Side-chain recognition between a minibinder and transcription elongation factor GreAB

The target is transcription elongation factor GreAB from Sphingomonadales, possibly a single domain of the protein. Its binding site combines a largely nonpolar helix near the amino terminus, the segment leading into it, and a neighbouring patch of strands and loops, with acidic residues around the rim.

Target sequence: MQPALQLSFADSLGGLWAALHKDVELTICEDEVHYLRTVAVTLDDDVTSCLLLRKLRMAHIVCNAELSRKTVSMNSYLEFVHNGGPPQFCQLIHPSPHAPAYGLPITSLLGAGLIGLRSGQTILWPDERGTLCDLTIVQVEKCPGLTDWLGPRSPS

Starting binder, a helical design of 81 residues: GAGARLAAQLREAETIFSFIAHGRDEASVTLFFDAIVEEINAEQLDFLVSVLKRKRKELEPGSPERESVDFFLELADEARQ

A model of the two together, with the target as the first chain:
């Protein structure tokens, strides 16, 4: 028997999510793979960590030039709906103490759900209470991807 | 600490409940069961079963969601004998 801190149920959640999403199309820019995997393994929240790792395992890895502008990547601006609620607008970002109000961290459960999805796509994703709800990408801003987005902002 | 870990385990179990409730047929729920029991011990399964029994009451009687959870509970009962 393990010590007082029992083994997490989170490893099972990755397998369950994969079983529910056998044919899901997930696309990740190769430039972001190492970063996203590092984020996932360093997360304190085991649920977010395991689900993000599972998404990365299932994803088609493409070069930046092949990544559709309709696909959510780091620093994308997007509109989405979760749990049938009102449309929400965000920029998917790396966590920062100075993040704007519309900045949604990749380290959050919701942020981890958005990465790699494309405009019009729907998946089942847990809310903060653990309830699986539809997560739908309404649209992704016309930003070519992480590299192009970071380029114009970075030199300024 | 230990209290934060227990709360996280409860949230994880409630999330598993939600996954099981989205099972579409007995084959899918069986795959969920097999995947779960590979990763947890008997005490964790007992804990999960207690959460499922409580949470299933939130599902509409006769609904496919509740039937999926009830089927999972049948599998768990068989495994615990």
């Amino acid at each position: 028997m393990q010590p007082a801190l029992q083994l997490s149920f989170a490893d099972s959640l990755g397998g369950l999510w994969a079983a529910l999403h056998k044919d899901v199309e997930l696309t990740i820019c190769e430039d972001e793979v190492h970063y996203l995997r590092t984020v996932a393994v360093t997360l304190d929240d085991d649920v977010t960590s395991c689900l993000l790792l599972r998404k990365l395992r299932m994803a088609h890895i493409v070069c930046n030039a092949e990544l559709s502008r309709k696909t959510v990547s780091m620093n994308s601006y997007l509109e989405f709906v979760h749990n049938g609620g009102p449309p929400q607008f965000c920029q998917l970002i790396h966590p920062s103490p100075h993040a704007p109000a519309y900045g949604l961290p990749i380290t959050s459960l919701l942020g981890a759900g958005l990465i790699g999805l494309r405009s019009g796509q729907t998946i089942l994703w847990p809310d903060e209470r653990g309830t699986l709800c539809d997560l739908t990408i309404v649209q992704v801003e016309k930003c070519p991807g992480l590299t192009d987005w970071l380029g114009p902002r970075s030199p300024s | 600490g230990a209290g934060a870990r227990l709360a996280a385990q409860l949230r994880e179990a409630e999330t598993i409940f939600s996954f099981i409730a989205h099972g579409r047929d007995e084959a899918s729920v069986t795959l969920f069961f097999d995947a779960i029991v590979e990763e947890i011990n008997a005490e964790q399964l007992d804990f999960l079963v207690s959460v499922l029994k409580r949470k299933r009451k939130e599902l509409e009687p006769g609904s496919p969601e509740r039937e999926s959870v009830d089927f999972f509970l049948e599998l768990a009962d068989e495994a615990r004998q």

All structures and outcomes here come from computer prediction, and none from laboratory measurement.

At the start, the binder's first helix lays T15, I16 and F19 across a surface that includes target F9, L13 and L16, while R11 forms a salt bridge with target D45. The second helix brings F32 and I36 against target L16, and the third helps surround target F9. Each round alters the parent sequence, meaning the best design so far, and is judged against it. Target residues are always labelled as such; all others belong to the binder.

1. E12Y, in the first helix, is predicted to be harmful. The glutamate hydrogen-bonds to target S8 and the backbone of target F9, although it lies near the like charge of target D46. Tyrosine rests against target F9, A10 and L13 without those bonds, and T15 loses touch with target G130. The added surface apparently fails to repay these losses, and E12 stays.

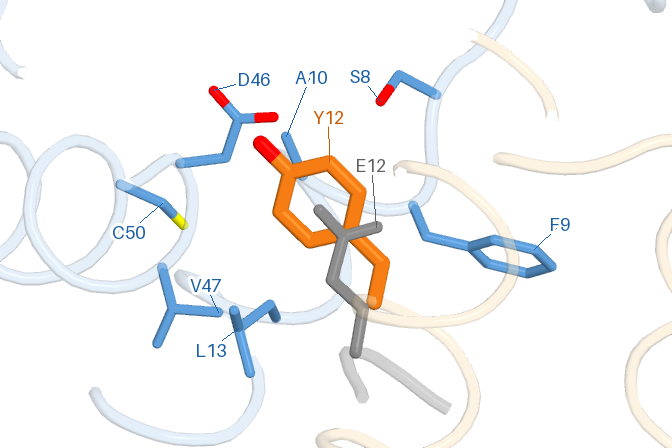
E12Y, with the old side chain in gray, the new one in orange and target residues, including S8, F9, A10, L13 and D46, in blue. Only one of the repeated predictions is pictured each time, with dashes for its possible hydrogen bonds; the description keeps to bonds found in a majority of the models.

2. A2V is predicted to be harmless, leaving the design about level. Neither side chain makes a lasting contact from this position at the start of the first helix, and a new contact between Q9 and target F9 brings no evident benefit. The parent sequence is unchanged.

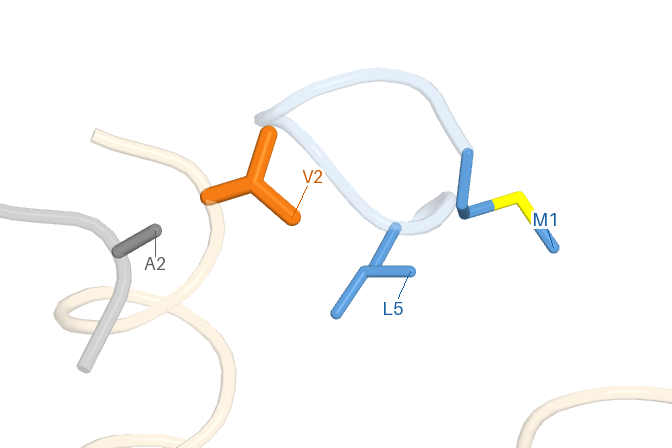
A2V, shown with target M1 and L5.

3. F32M, in the second helix, is predicted to be very helpful. Phenylalanine lies against target L16, A19 and L20, and methionine keeps the contacts with the leucines. Elsewhere, Q9 meets target F9 and E12 meets target A10. The local contacts hardly explain so large a gain, but a flexible chain in place of a rigid ring may let the helices settle more comfortably. M32 enters the parent sequence.

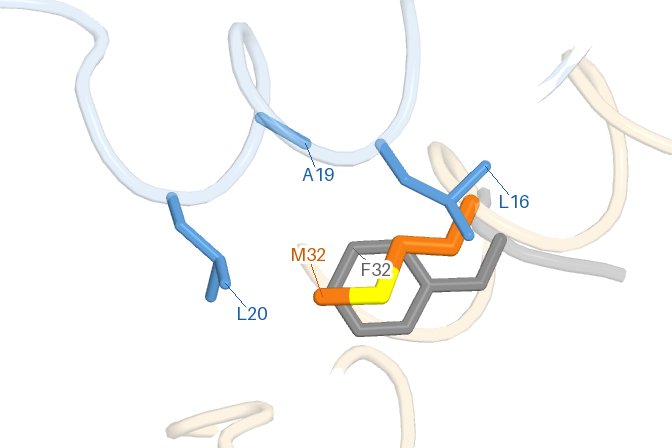
F32M beside target L16, A19 and L20.

4. The substitution A13I is predicted to be helpful. Alanine in the first helix only grazes target F9, whereas isoleucine sits against it, plausibly burying more of the aromatic ring. E39 also gains contact with target S12 and F47 with target L5, while L48 leaves target F9. I13 is carried forward.

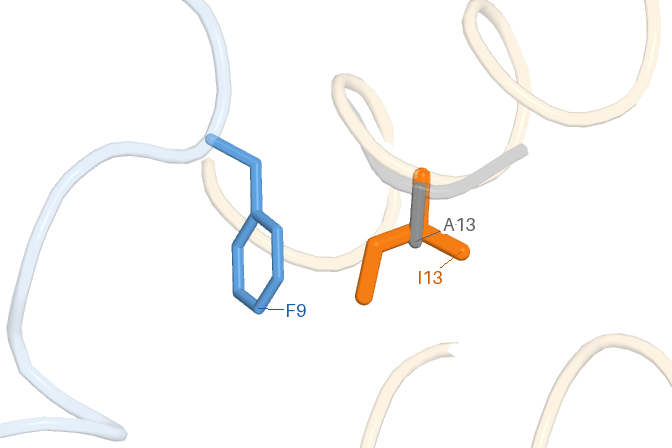
A13I next to target F9.

5. Shortening a second-helix acid through E39D is predicted to be harmful. Glutamate touches target D11 and S12, despite sharing the charge of the former. Aspartate avoids that close approach of charges but reaches only target D11. Its weaker preference for helices may contribute, since the contacts alone give no firm explanation. E39 is retained.

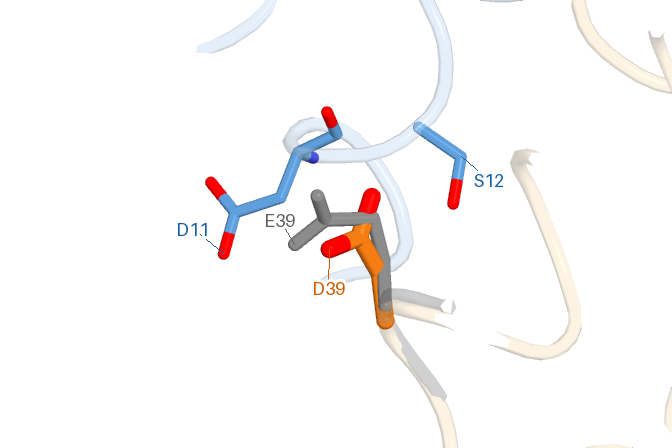
E39D with target D11 and S12.

6. L31F is predicted to be harmful. Leucine in the second helix just brushes target A19, and phenylalanine makes fuller contact with it. That change does not explain the setback, though a bulky ring may be awkward to accommodate at this edge of the site. The parent sequence keeps L31.

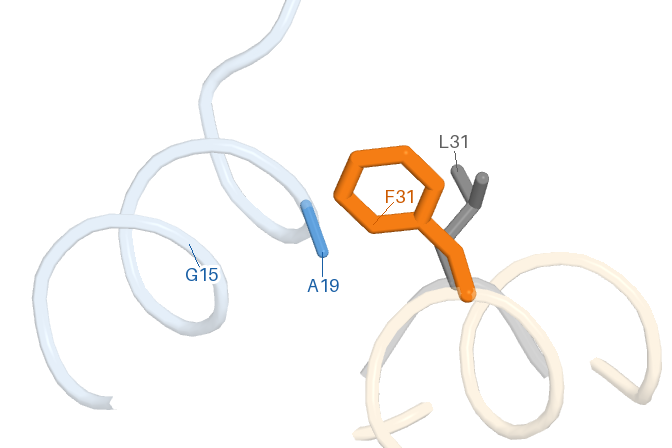
L31F near target G15 and A19.

7. Together, T15I and I40V are predicted to be helpful. Threonine in the first helix touches target L13 and G130, and isoleucine extends that reach to target V47 and P126. In the loop after the second helix, V40 preserves the contact with target F9, while E39 loses target S12. Replacing a hydroxyl with hydrocarbon in a nonpolar recess is a likely source of the gain, but neither substitution is tested alone. Both join the parent sequence.

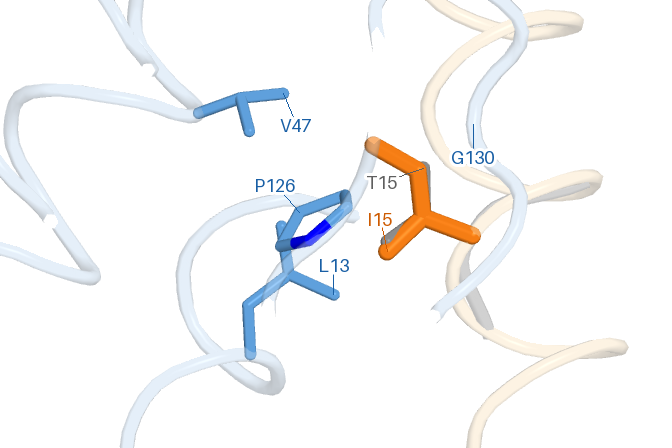
T15I among target L13, V47, P126 and G130.

8. Q9N is predicted to be harmless, with no real gain. In the parent sequence, this first-helix glutamine now hydrogen-bonds to the backbone of target A4, L5 and L7. Asparagine keeps the bonds to target L5 and L7 and touches target F9, while E12 gains a bond to the backbone of target A10. The exchanges seem to balance, and Q9 stays.

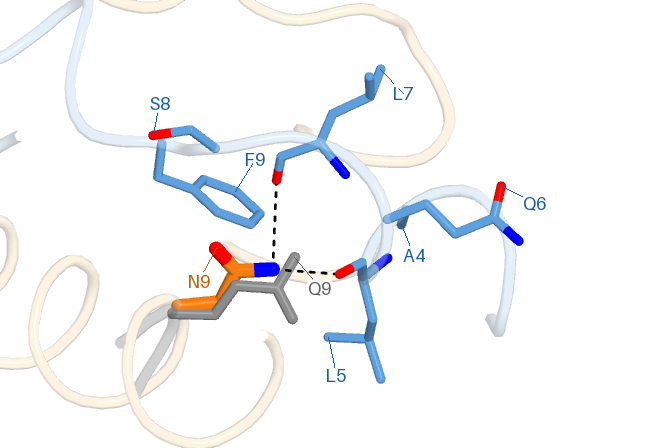
Q9N alongside the target segment from A4 to F9.

9. The pair E12H and E39N is predicted to be harmless. Histidine gives up the hydrogen bonds to target S8 and F9 but forms one with target D46, turning an unfavourable neighbour into a partner. N39 stays against target D11 without a negative charge. L48 regains target F9, and Q9 loses its bond to target L7. Reduced repulsion may offset the lost bonds, and neither substitution is adopted.

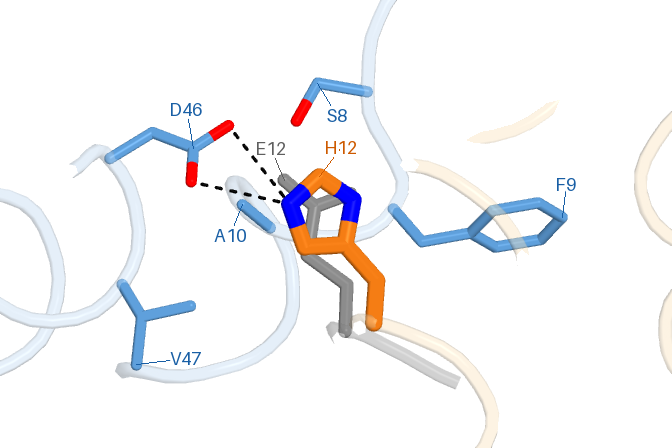
E12H with target S8, F9, A10, D46 and V47.

10. On its own, E39N is predicted to be harmless. The neutral amide contacts target D11 and S12 and removes the pairing of like charges, yet the design is no better. That repulsion therefore seems to cost little, and E12H probably had little net effect in the previous round. The parent sequence stands.

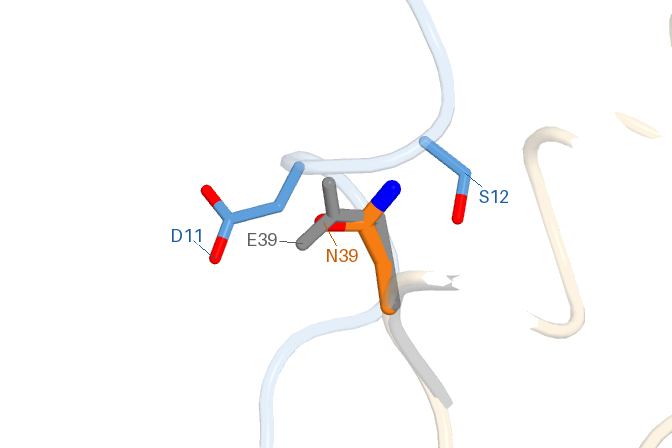
E39N beside target D11 and S12.

11. Combining E12D with I16T is predicted to be very harmful. Aspartate keeps the hydrogen bond to target S8 but loses the backbone bond to target F9 and the close fit along that loop. Isoleucine rests on target F9 and L16, which the smaller, polar threonine scarcely reaches. Q9 also loses its bonds to target A4 and L7. Both substitutions plausibly loosen the first helix's hold, in unknown shares, and both are discarded.

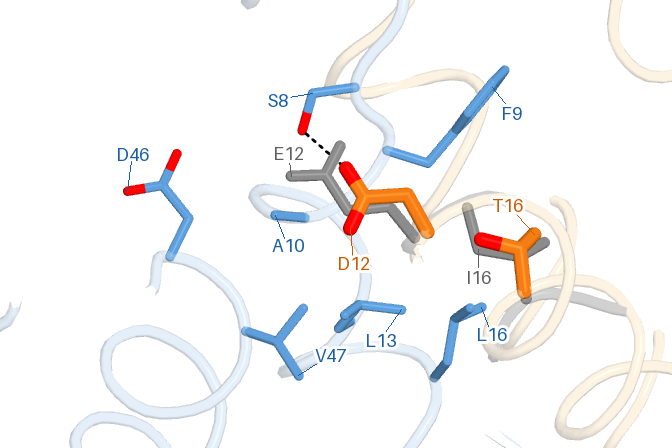
E12D and I16T, with target residues including S8, F9, L13 and L16.

12. F19M with I36V is predicted to be harmless. Methionine reaches the same nonpolar group as phenylalanine: target L13, L16, W17, L20 and L132. Valine in the second helix largely withdraws from target L16. Meanwhile I16 gains target L13, H22 gains target L20, and Q9 loses its bond to target A4. Nonpolar coverage appears broadly preserved, and the pair is not carried forward.

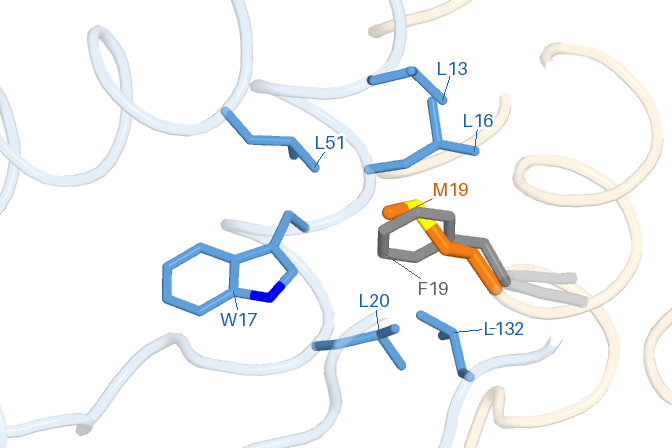
F19M among target L13, L16, W17, L20 and L132.

13. Pairing F19M with A35E is predicted to be harmless. M19 again preserves the ring's contacts, and glutamate in the second helix lies against target G15 as alanine does, perhaps with its charge toward solvent. New contacts of I16, H22 and L48 with target L13, L20 and F9, respectively, bring no net advantage. The parent sequence remains as it is.

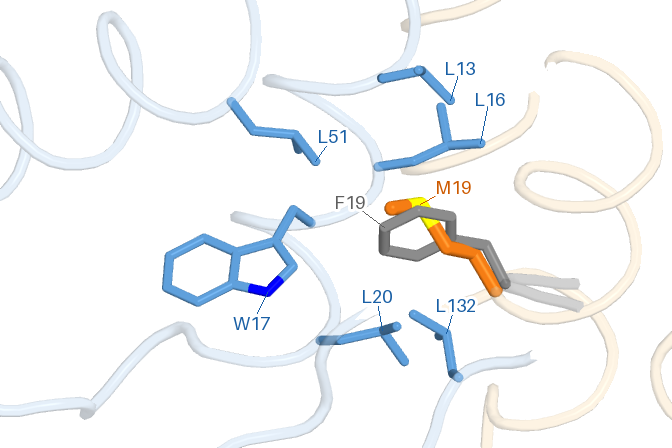
F19M facing target residues that include L16, W17 and L20.

14. Taken alone, F19M is predicted to be harmless. Its partners are unchanged, and I16 again picks up target L13. This pocket seems to accept a large nonpolar side chain whether or not it is aromatic, which also suggests that I36V and A35E have little effect. F19 is kept.

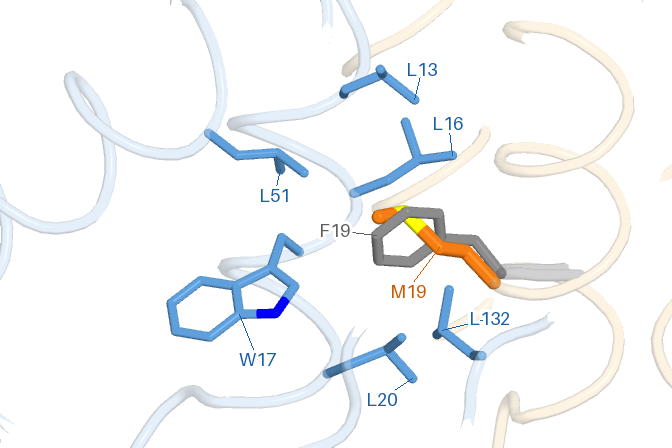
F19M with target L13, L16, W17, L20, L51 and L132.

15. The substitutions I13A and E14Y are predicted to be harmful in combination. Alanine gives up the contact with target F9, and tyrosine only skims target G130, against which glutamate rests. Q9 loses its bond to target A4, although H22 gains target L20 and L48 gains target F9. Round 4 points to the loss of isoleucine as a cause, but the tyrosine may contribute. Neither is kept.

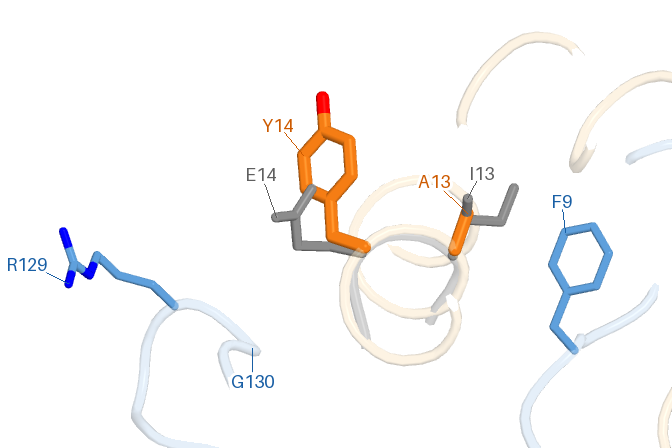
I13A and E14Y with target F9, R129 and G130.

16. V37L is predicted to be harmless. Neither residue makes steady contact with the target from this second-helix position, so a conservative exchange presumably matters little. E39 regains target S12 to no clear effect, and V37 stays.

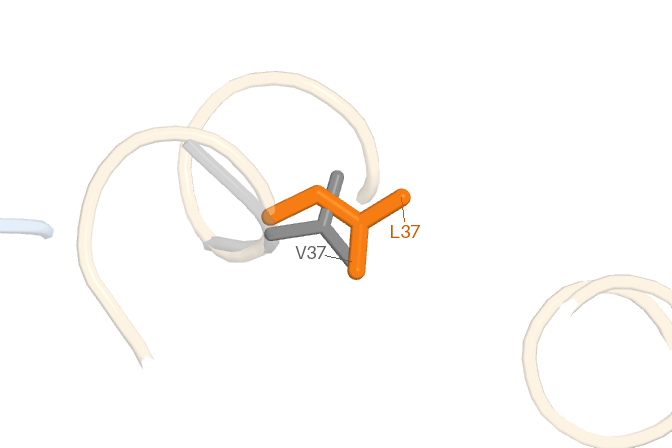
V37L, with no target residue near enough to be shown.

17. Made together, I16L and H22W are predicted to be harmful. Leucine keeps target F9 and L16 and adds target L13, while tryptophan meets target L124 and L132 just as histidine does. The contacts do not account for the decline. Altered branching or the larger ring may fit less well, and both substitutions are dropped.

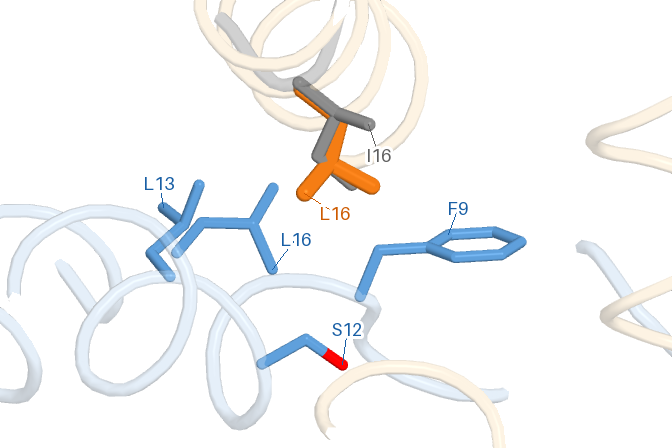
I16L among target F9, S12, L13 and L16.

18. I15H together with E39L is predicted to be very harmful. Histidine keeps isoleucine's neighbours, target L13, V47, P126 and G130, but places a polar ring among them. R11 loses its salt bridge to target D45, and S18 no longer nestles against target L132, while L48 regains target F9. L39 touches target D11 and S12, as the tolerated asparagine does. Suspicion thus falls mainly on H15, although its effect is not isolated. The parent sequence is unchanged.

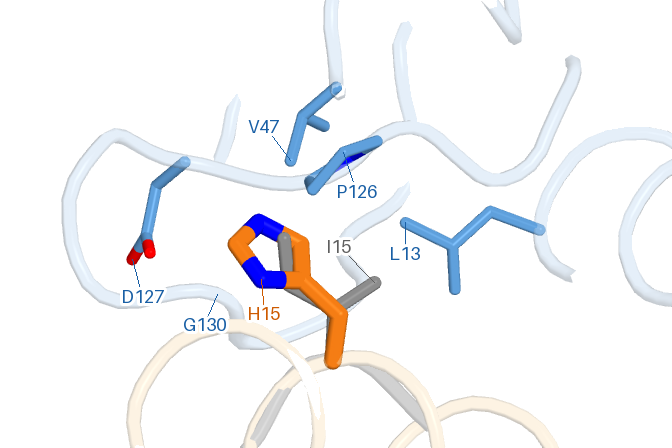
I15H with target L13, V47, P126, D127 and G130.

19. The combination of E12H and I15T is predicted to be very harmful. Threonine loses target V47 and P126. Histidine gives up glutamate's hydrogen bonds and touches only target V47, without the bond to target D46 seen in round 9. Q9 loses its bonds to target A4 and L7, and Q44 leaves target F9, although R11 gains a salt bridge with target E128. Histidine at position 12 may be tolerable only while I15 anchors the helix nearby. Neither substitution is adopted.

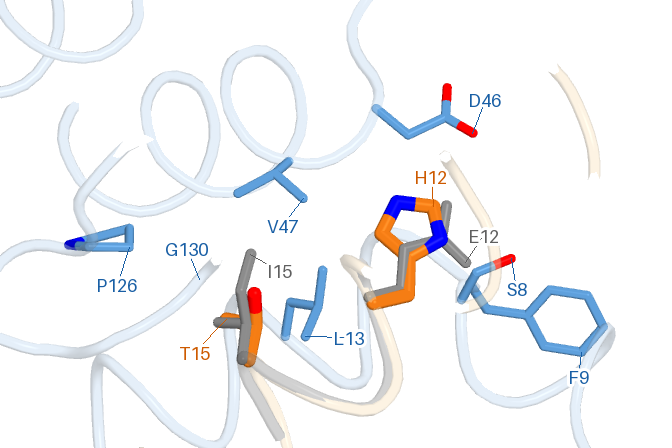
E12H and I15T, with target residues including S8, F9, D46, V47 and P126.

The best design is the parent sequence established in round 7, carrying A13I, T15I, F32M and I40V. It is predicted to be far better than the start, and its interface is modelled with confidence.

Final sequence: GAGARLAAQLREIEIIFSFIAHGRDEASVTLMFDAIVEEVNAEQLDFLVSVLKRKRKELEPGSPERESVDFFLELADEARQ

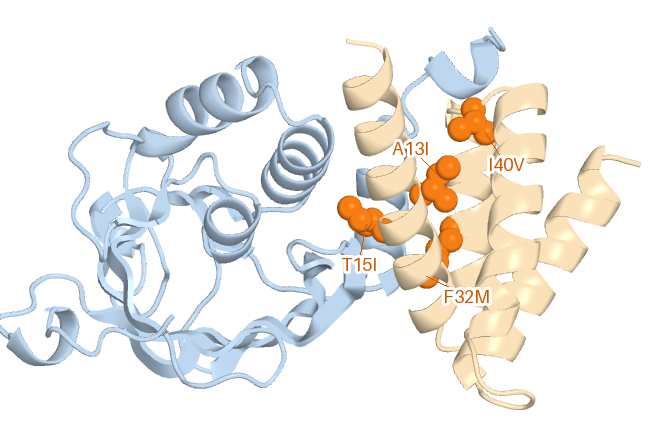
The whole final complex, with the target in pale blue, the binder in pale orange and the side chains that differ from the start as orange spheres.

The predictions favor a binder that covers this target's nonpolar surface with well-fitted side chains. Isoleucines at positions 13 and 16, supported by V40 and F47, surround target F9, and another at position 15 spans target L13, V47 and P126. Position 19 takes either phenylalanine or methionine, whereas position 32, against target L16 and L20, strongly favors methionine of the two. Around this core, the preferred design has an amide at position 9 and glutamate at 12 to hydrogen-bond with the target's amino-terminal segment, R11 to pair with target D45, and S18 to bond with the backbone of target L132.

The same predictions argue against tyrosine at 12, phenylalanine at 31 and aspartate at 39. Paired substitutions also caution against polar residues at 15 or 16, and against combining leucine at 16 with tryptophan at 22. Neutralizing the like charges at the rim offers no computed gain, and extra contact appears useful only when the side chain's shape and polarity suit its surroundings.